Biochemist: The target is a bacterial phosphoribosyl-AMP cyclohydrolase, with this sequence: MDEQRDTTDRFLPRFDAAGLVTAIVVDADTQALLMVAHMNADAIEATRATGQAHFWSRSRSALWRKGETSGNGLTLVEMRVDCDQDALLLRVKPAGPACHTGRRSCFYRRVEADGGLTFLADDAQG

The starting minibinder, 81 residues long, is: GPLIPYVFPSAAERERGRQTYVRVLERRTAHLEARRRELERQLRSGEARGRERRRLERDLRYALEDLAQYARVDLEELFPQ

Predicted starting complex, target first:
Amino acid sequence: MDEQRDTTDRFLPRFDAAGLVTAIVVDADTQALLMVAHMNADAIEATRATGQAHFWSRSRSALWRKGETSGNGLTLVEMRVDCDQDALLLRVKPAGPACHTGRRSCFYRRVEADGGLTFLADDAQG
Amino acid sequence: GPLIPYVFPSAAERERGRQTYVRVLERRTAHLEARRRELERQLRSGEARGRERRRLERDLRYALEDLAQYARVDLEELFPQ
């Protein structure tokens, strides 16, 4: 790739050594940050083909569709890429809680100065 | 508009998406089947012990679960007419 990723109009994801980019997932309506995950080329292709968020699991070496078991899928509204194209922003409409804990967001706890965690009310999550 | 629209815009675009997704699933299934077979071979050899054997058993369990999940994909749900 000899094109500059921050000036091109082409989608040229810059995968890391493991073939992954970071995916940041945001509720398109509320702007709440829901979760962070990883995507390889197959996950990007599958997400674009279905309009449903797919991710790559490093520990399972497998593609997975968010909500494939729970029904709490993430319908893609828009995919954005960061300046050097090594992270993706997925703006989604969630069908239900985005976190497997049943919470709206996986970011439901604040790290305190003493290193402890404080649970946040539902409307403050994300 | 967005790179992937919230609603699929045409029947032709939906069909291309379906075909693309089928190719992705076939590729991932073939990978997992090969990995399952290799994990089974390593476990049958009896060479792995202790922590390494438990890791292979866990990986085999995950591969079988993922293969089952891919087989259950409902293409009509994902690509309605």
């Amino acid at each position: 790739m000899d094109e500059q990723r921050d000036t091109t109009d082409r989608f040229l994801p810059r995968f890391d050594a493991a073939g992954l980019v970071t995916a940041i997932v945001v509720d398109a309506d509320t702007q709440a940050l829901l979760m962070v995950a990883h995507m390889n080329a197959d996950a990007i292709e599958a997400t674009r083909a279905t309009g449903q968020a797919h991710f790559w699991s490093r520990s399972r070496s497998a593609l997975w569709r968010k909500g494939e078991t729970s029904g709490n899928g993430l319908t893609l509204v828009e995919m954005r890429v960061d300046c050097d194209q090594d992270a993706l922003l997925l703006r989604v409409k969630p069908a239900g809680p985005a976190c497997h804990t049943g919470r709206r967001s996986c970011f439901y706890r604040r790290v305190e100065a003493d290193g402890g965690l404080t649970f946040l009310a539902d409307d403050a999550q994300g | 508009g967005p790179l992937i629209p919230y609603v699929f815009p045409s029947a032709a675009e939906r069909e291309r998406g379906r075909q693309t997704y089928v190719r992705v699933l076939e590729r991932r299934t073939a990978h997992l089947e090969a990995r399952r077979r290799e994990l089974e071979r390593q476990l049958r050899s009896g060479e792995a012990r202790g922590r390494e054997r438990r890791r292979l058993e866990r990986d085999l369990r995950y591969a079988l679960e993922d293969l089952a999940q891919y087989a259950r994909v409902d293409l009509e749900e994902l690509f309605p007419q």

Where do they meet?

Structural biologist: The binder's first helix lies against the target's helical residues D42, E45, A46 and A49 and reaches strand residues H54 and W56. Its second helix meets target R60, A62, L63 and E68, while the loop after it touches A49, T50 and R65. All the structures are computed, and every verdict on binding is a prediction from scoring a modeled interface, not a measurement.

Biochemist: Take L32A, in the first helix. How does that mutant compare with the start?

Structural biologist: It is predicted to bind worse. Binder L32 only grazes target S61, and alanine holds no lasting contact. Binder D66 also loses its packing against target A62, so the leucine may help support the neighboring interface. The start remains the working design.

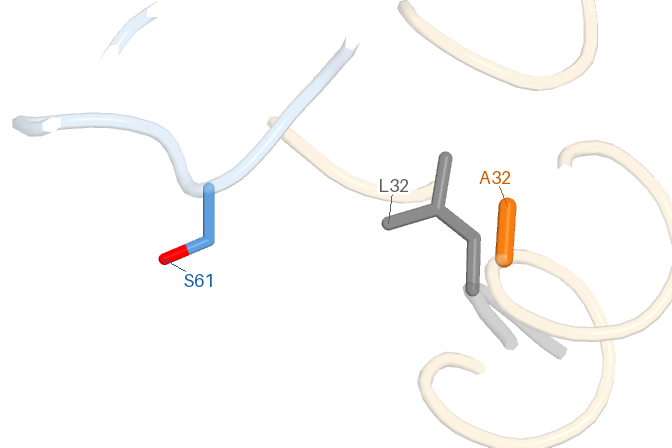
L32A beside target S61, with the old side chain in gray, the new one in orange and target residues in blue. Only one of the repeated predictions is pictured each time, with dashes for its possible hydrogen bonds; the description keeps to bonds found in a majority of the models.

Biochemist: What about R27H, on the same helix?

Structural biologist: That mutant is far inferior by the score. Binder R27 forms salt bridges with target D42 and E45, whereas with histidine the binder cannot be placed reliably. Histidine is shorter and mostly uncharged at neutral pH, so it is probably a poor partner for two carboxylates.

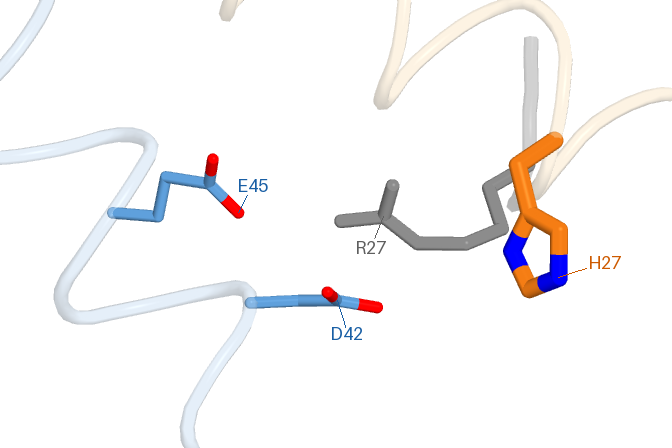
R27H near target D42 and E45, with the mutant laid onto the earlier design's pose.

Biochemist: And P5D, in the opening loop?

Structural biologist: Predicted binding is essentially unchanged. The proline just brushes target L76, and aspartate has no consistent partner, so little seems to be at stake. The working design keeps its proline.

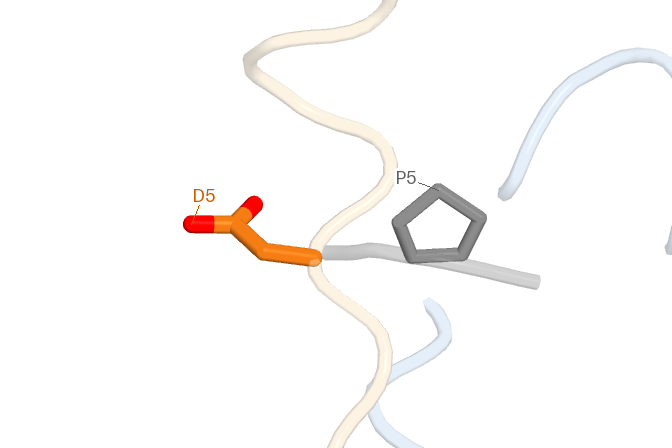
P5D, with no target residue close enough to be drawn.

Biochemist: T20F puts an aromatic ring on the first helix. What follows?

Structural biologist: Much worse predicted binding. Binder T20 sits against target E45 and A49, and the mutant yields no trustworthy model of the complex. My inference is that threonine fits a tight space between the helices that cannot hold a phenyl ring.

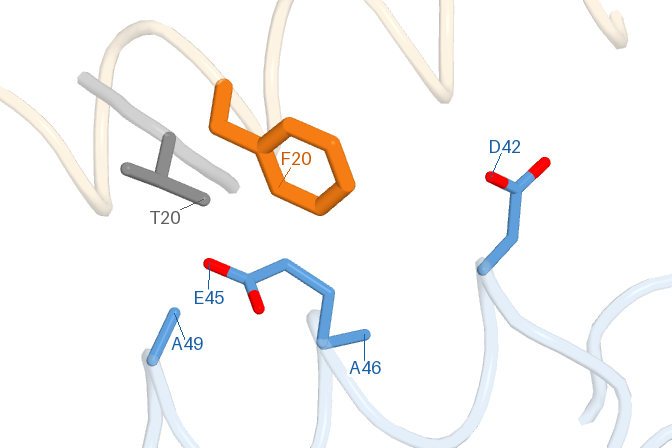
T20F with target D42, E45, A46 and A49.

Biochemist: How does R27W do?

Structural biologist: It is predicted to bind far worse. Tryptophan cannot form the salt bridges to target D42 and E45, and the binder's placement again becomes uncertain. Neither ring replaces arginine, which suggests that this acidic patch needs a positive charge on a long, flexible arm.

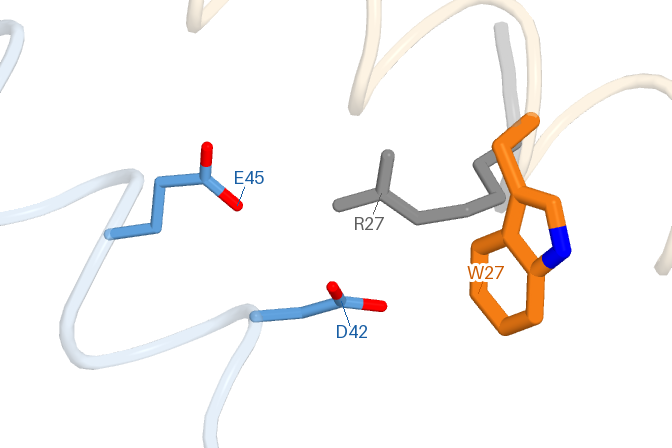
R27W near target D42 and E45, with the mutant laid onto the earlier design's pose.

Biochemist: Moving to the C-terminal loop, what does F79T do?

Structural biologist: By the score, it is inferior. Binder F79 rests on target A49 and T50, while threonine makes no sustained contact. The large ring probably covers their methyl groups in a way that a short side chain cannot.

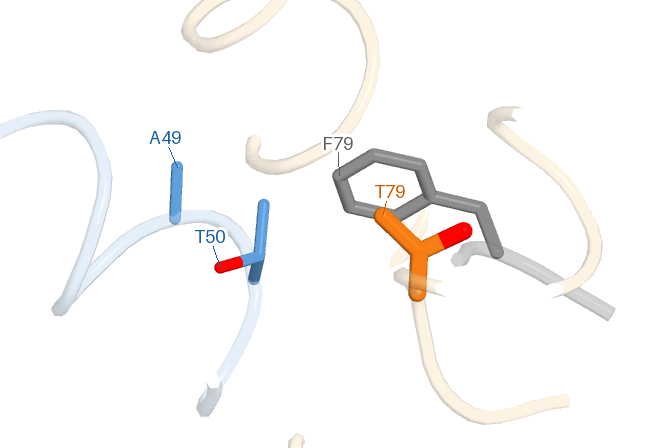
F79T with target A49 and T50.

Biochemist: And P2V, near the other end?

Structural biologist: The score is about level. Neither proline nor valine stays in contact with the target, which fits that result. The working design is still the starting sequence.

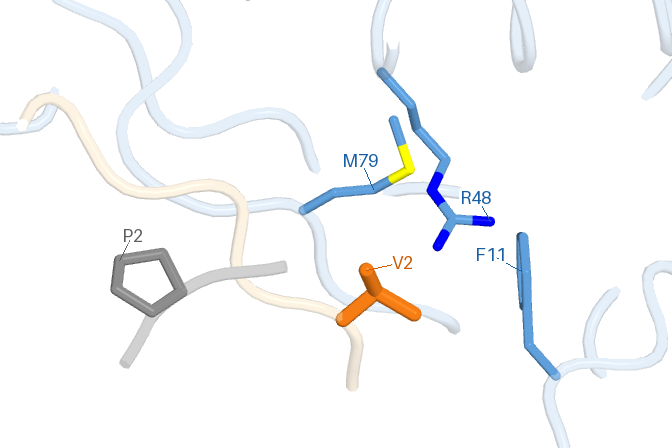
P2V with target F11, R48 and M79, with the old binder laid onto the new pose.

Biochemist: What happens with Q69R, in the second helix?

Structural biologist: This mutant is predicted to bind better. Glutamine simply leans on target E68. Arginine keeps that packing and adds a salt bridge to E68, packing against target W64 and a hydrogen bond to the backbone of target L63. Its length and charged, hydrogen-donating tip seem well suited to an acid, an aromatic ring and a backbone carbonyl lying close together. Q69R enters the working design.

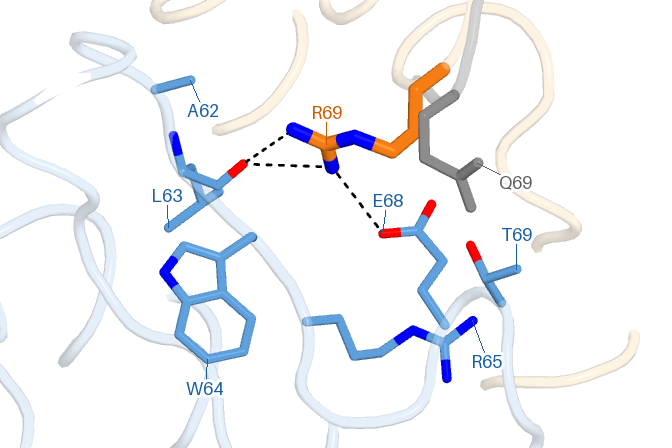
Q69R with target A62, L63, W64, R65, E68 and T69.

Biochemist: With that in place, how does L78D fare in the C-terminal loop?

Structural biologist: It is inferior by a wide margin on the score. Binder L78 lies against target R65, but aspartate only skims R65 and Q52. A new contact between binder F8 and target A49 does not make up the difference. You might expect an acid to pair with that arginine, yet no salt bridge appears. Leucine probably works by covering the nonpolar part of the arginine side chain. L78 stays.

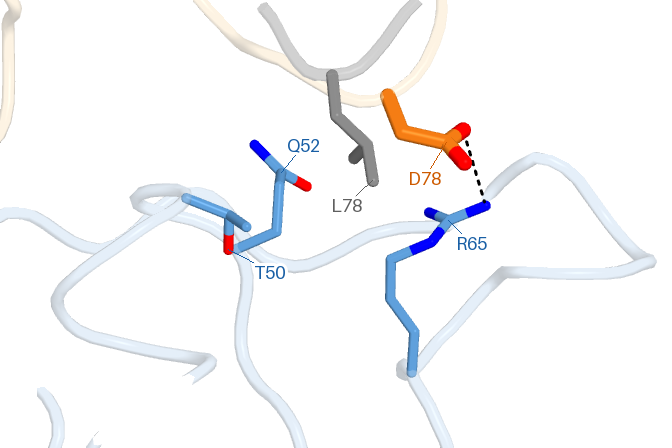
L78D with target T50, Q52 and R65.

Biochemist: What about G17S, in the first helix?

Structural biologist: Serine is superior by the score. Glycine hardly reaches target A49, whereas serine settles against it. The binder also shifts on the target, and its I4 gains backbone hydrogen bonds to target Q52 and T75, plus packing against A95. The small side chain may fill a gap, but the contacts cannot separate that benefit from the repositioning. The working design now carries G17S and Q69R.

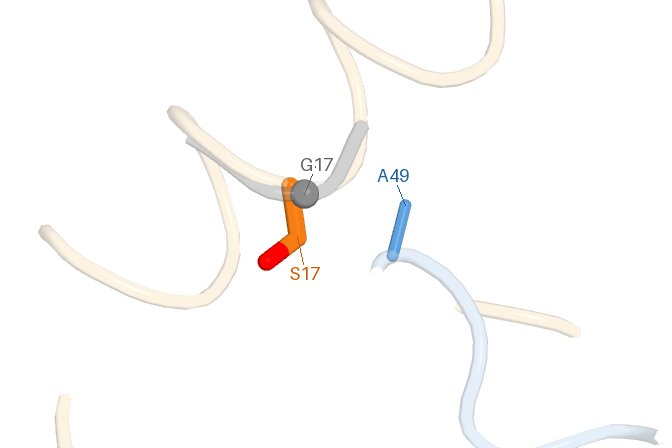
G17S beside target A49.

Biochemist: R28S shortens a side chain farther along that helix. What is the result?

Structural biologist: The mutant is predicted to bind better. Binder R28 packs against target D42, W56 and L63 and forms a salt bridge with D42, while serine has only glancing contact with D42 and L63. However, binder H31, one turn along, now lies against target W56 and hydrogen-bonds to both the side chain and backbone of S61. Removing the arginine's bulk plausibly lets the histidine move in, outweighing the lost salt bridge. R28S is carried forward too.

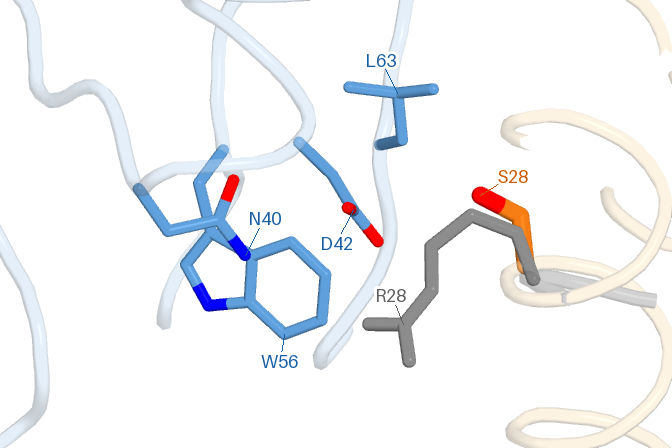
R28S with target N40, D42, W56 and L63.

Biochemist: And Y62N, in the second helix?

Structural biologist: There is no real change in predicted binding. Binder Y62 rests against target R60. Asparagine maintains that contact and adds hydrogen bonds to R60 through both its side chain and its backbone. These may merely replace bonds to water, or offset the loss of the ring. The working design retains tyrosine.

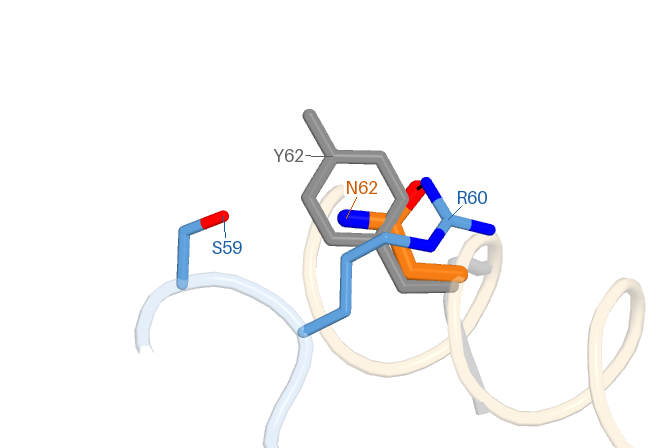
Y62N with target S59 and R60.

Biochemist: What does S28L do to the working design?

Structural biologist: It makes it inferior by the score. Leucine restores the packing against target D42, W56 and L63 that serine largely lacks, but binder H31 loses its contact with W56 and its hydrogen bonds to S61. With either arginine or leucine at 28, those histidine contacts are missing, which supports the idea that bulk here obstructs them. Serine stays.

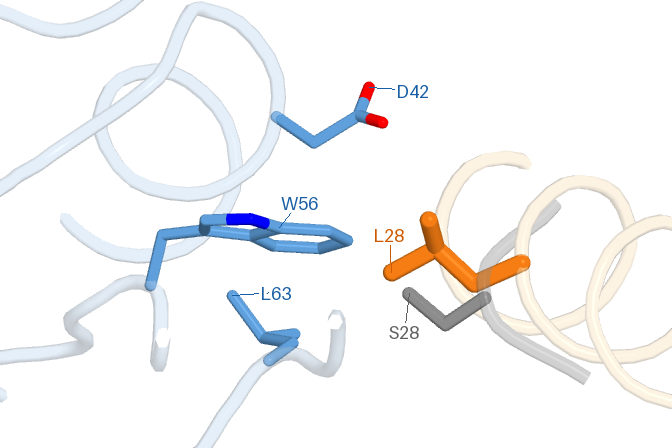
S28L with target D42, W56 and L63.

Biochemist: How about Y62D?

Structural biologist: It scores much the same as the working design and is not adopted. Aspartate packs against target R60, as tyrosine does, and adds a salt bridge. Binder E65 and D66 already pair with that arginine, so another acid may have little to offer. Aromatic, amide and acidic side chains all come out alike here.

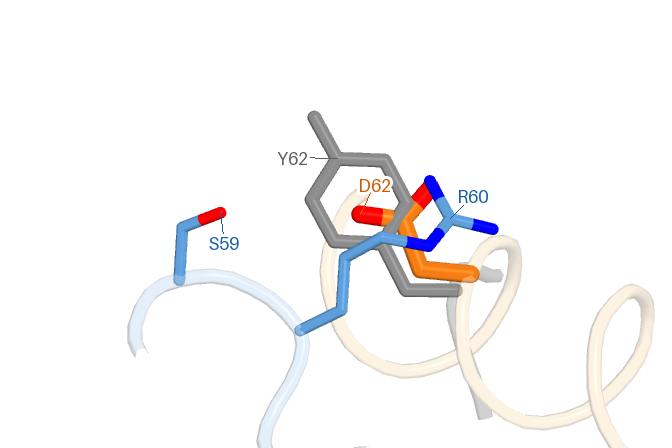
Y62D with target S59 and R60.

Biochemist: And F79A, in the C-terminal loop?

Structural biologist: Worse binding is predicted. Alanine gives up the ring's packing against target A49 and T50, and binder I4 no longer packs against target T75. Since threonine also loses the A49 and T50 contacts, size and nonpolar surface are the likely requirements. F79 is retained.

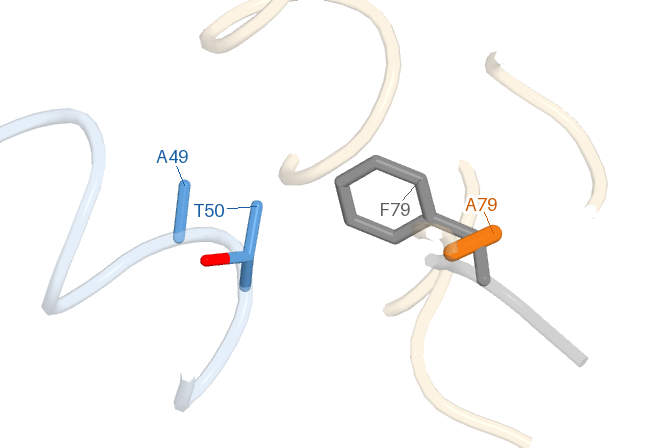
F79A with target A49 and T50.

Biochemist: What does P2R bring to the opening loop?

Structural biologist: Little difference by the score. In the working design's present pose, proline only brushes target G71 and A95, and arginine does the same. As with valine, the side chain seems too peripheral to matter, so the edit is left out.

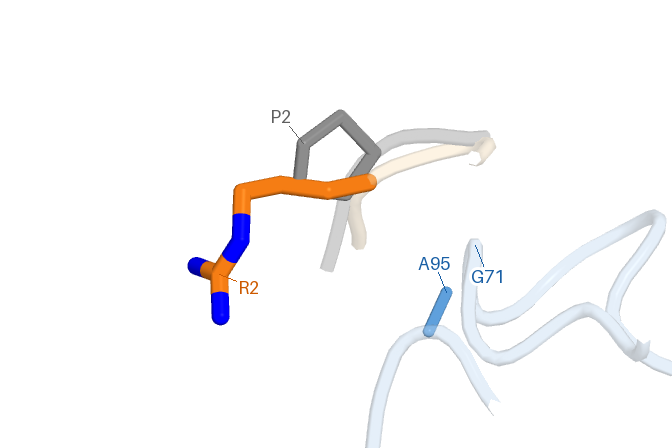
P2R with target G71 and A95.

Biochemist: Which design comes out best overall?

Structural biologist: The one combining G17S, R28S and Q69R. It is predicted to bind far better than the start, and its interface is modeled with confidence. Its sequence is: GPLIPYVFPSAAERERSRQTYVRVLERSTAHLEARRRELERQLRSGEARGRERRRLERDLRYALEDLARYARVDLEELFPQ

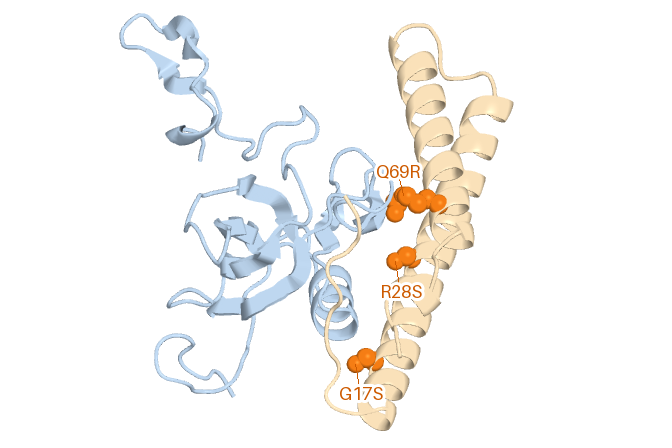
The whole final complex, with the target in pale blue, the binder in pale orange and the side chains that differ from the start as orange spheres.

Biochemist: So what does this target want from a binder?

Structural biologist: The predictions favor long, positive side chains at its acidic patches: binder R27 for target D42 and E45, and binder R69 for target E68, with W64 and the L63 backbone alongside. They favor compact residues on the first helix, with S17 and T20 against target A49, and S28 apparently leaving room for binder H31 to reach target W56 and S61. They also favor substantial nonpolar side chains: binder L78 on target R65, F79 on target A49 and T50, and L32 beside target A62.

Binder Y21 on target H54, Y70 on target L63, E65 and D66 on target R60, and the I4 backbone on target Q52 and T75 also contribute to the modeled interface, though no edit tests them directly. Binder positions 2, 5 and 62 tolerate the substitutions tried.

The predictions argue against rings at 27, bulk at 20 or 28, an acid at 78, and trimming 32 or 79. They also caution against valuing a contact in isolation, since an added salt bridge at 62 brings no clear gain, while giving one up at 28 accompanies better predicted binding.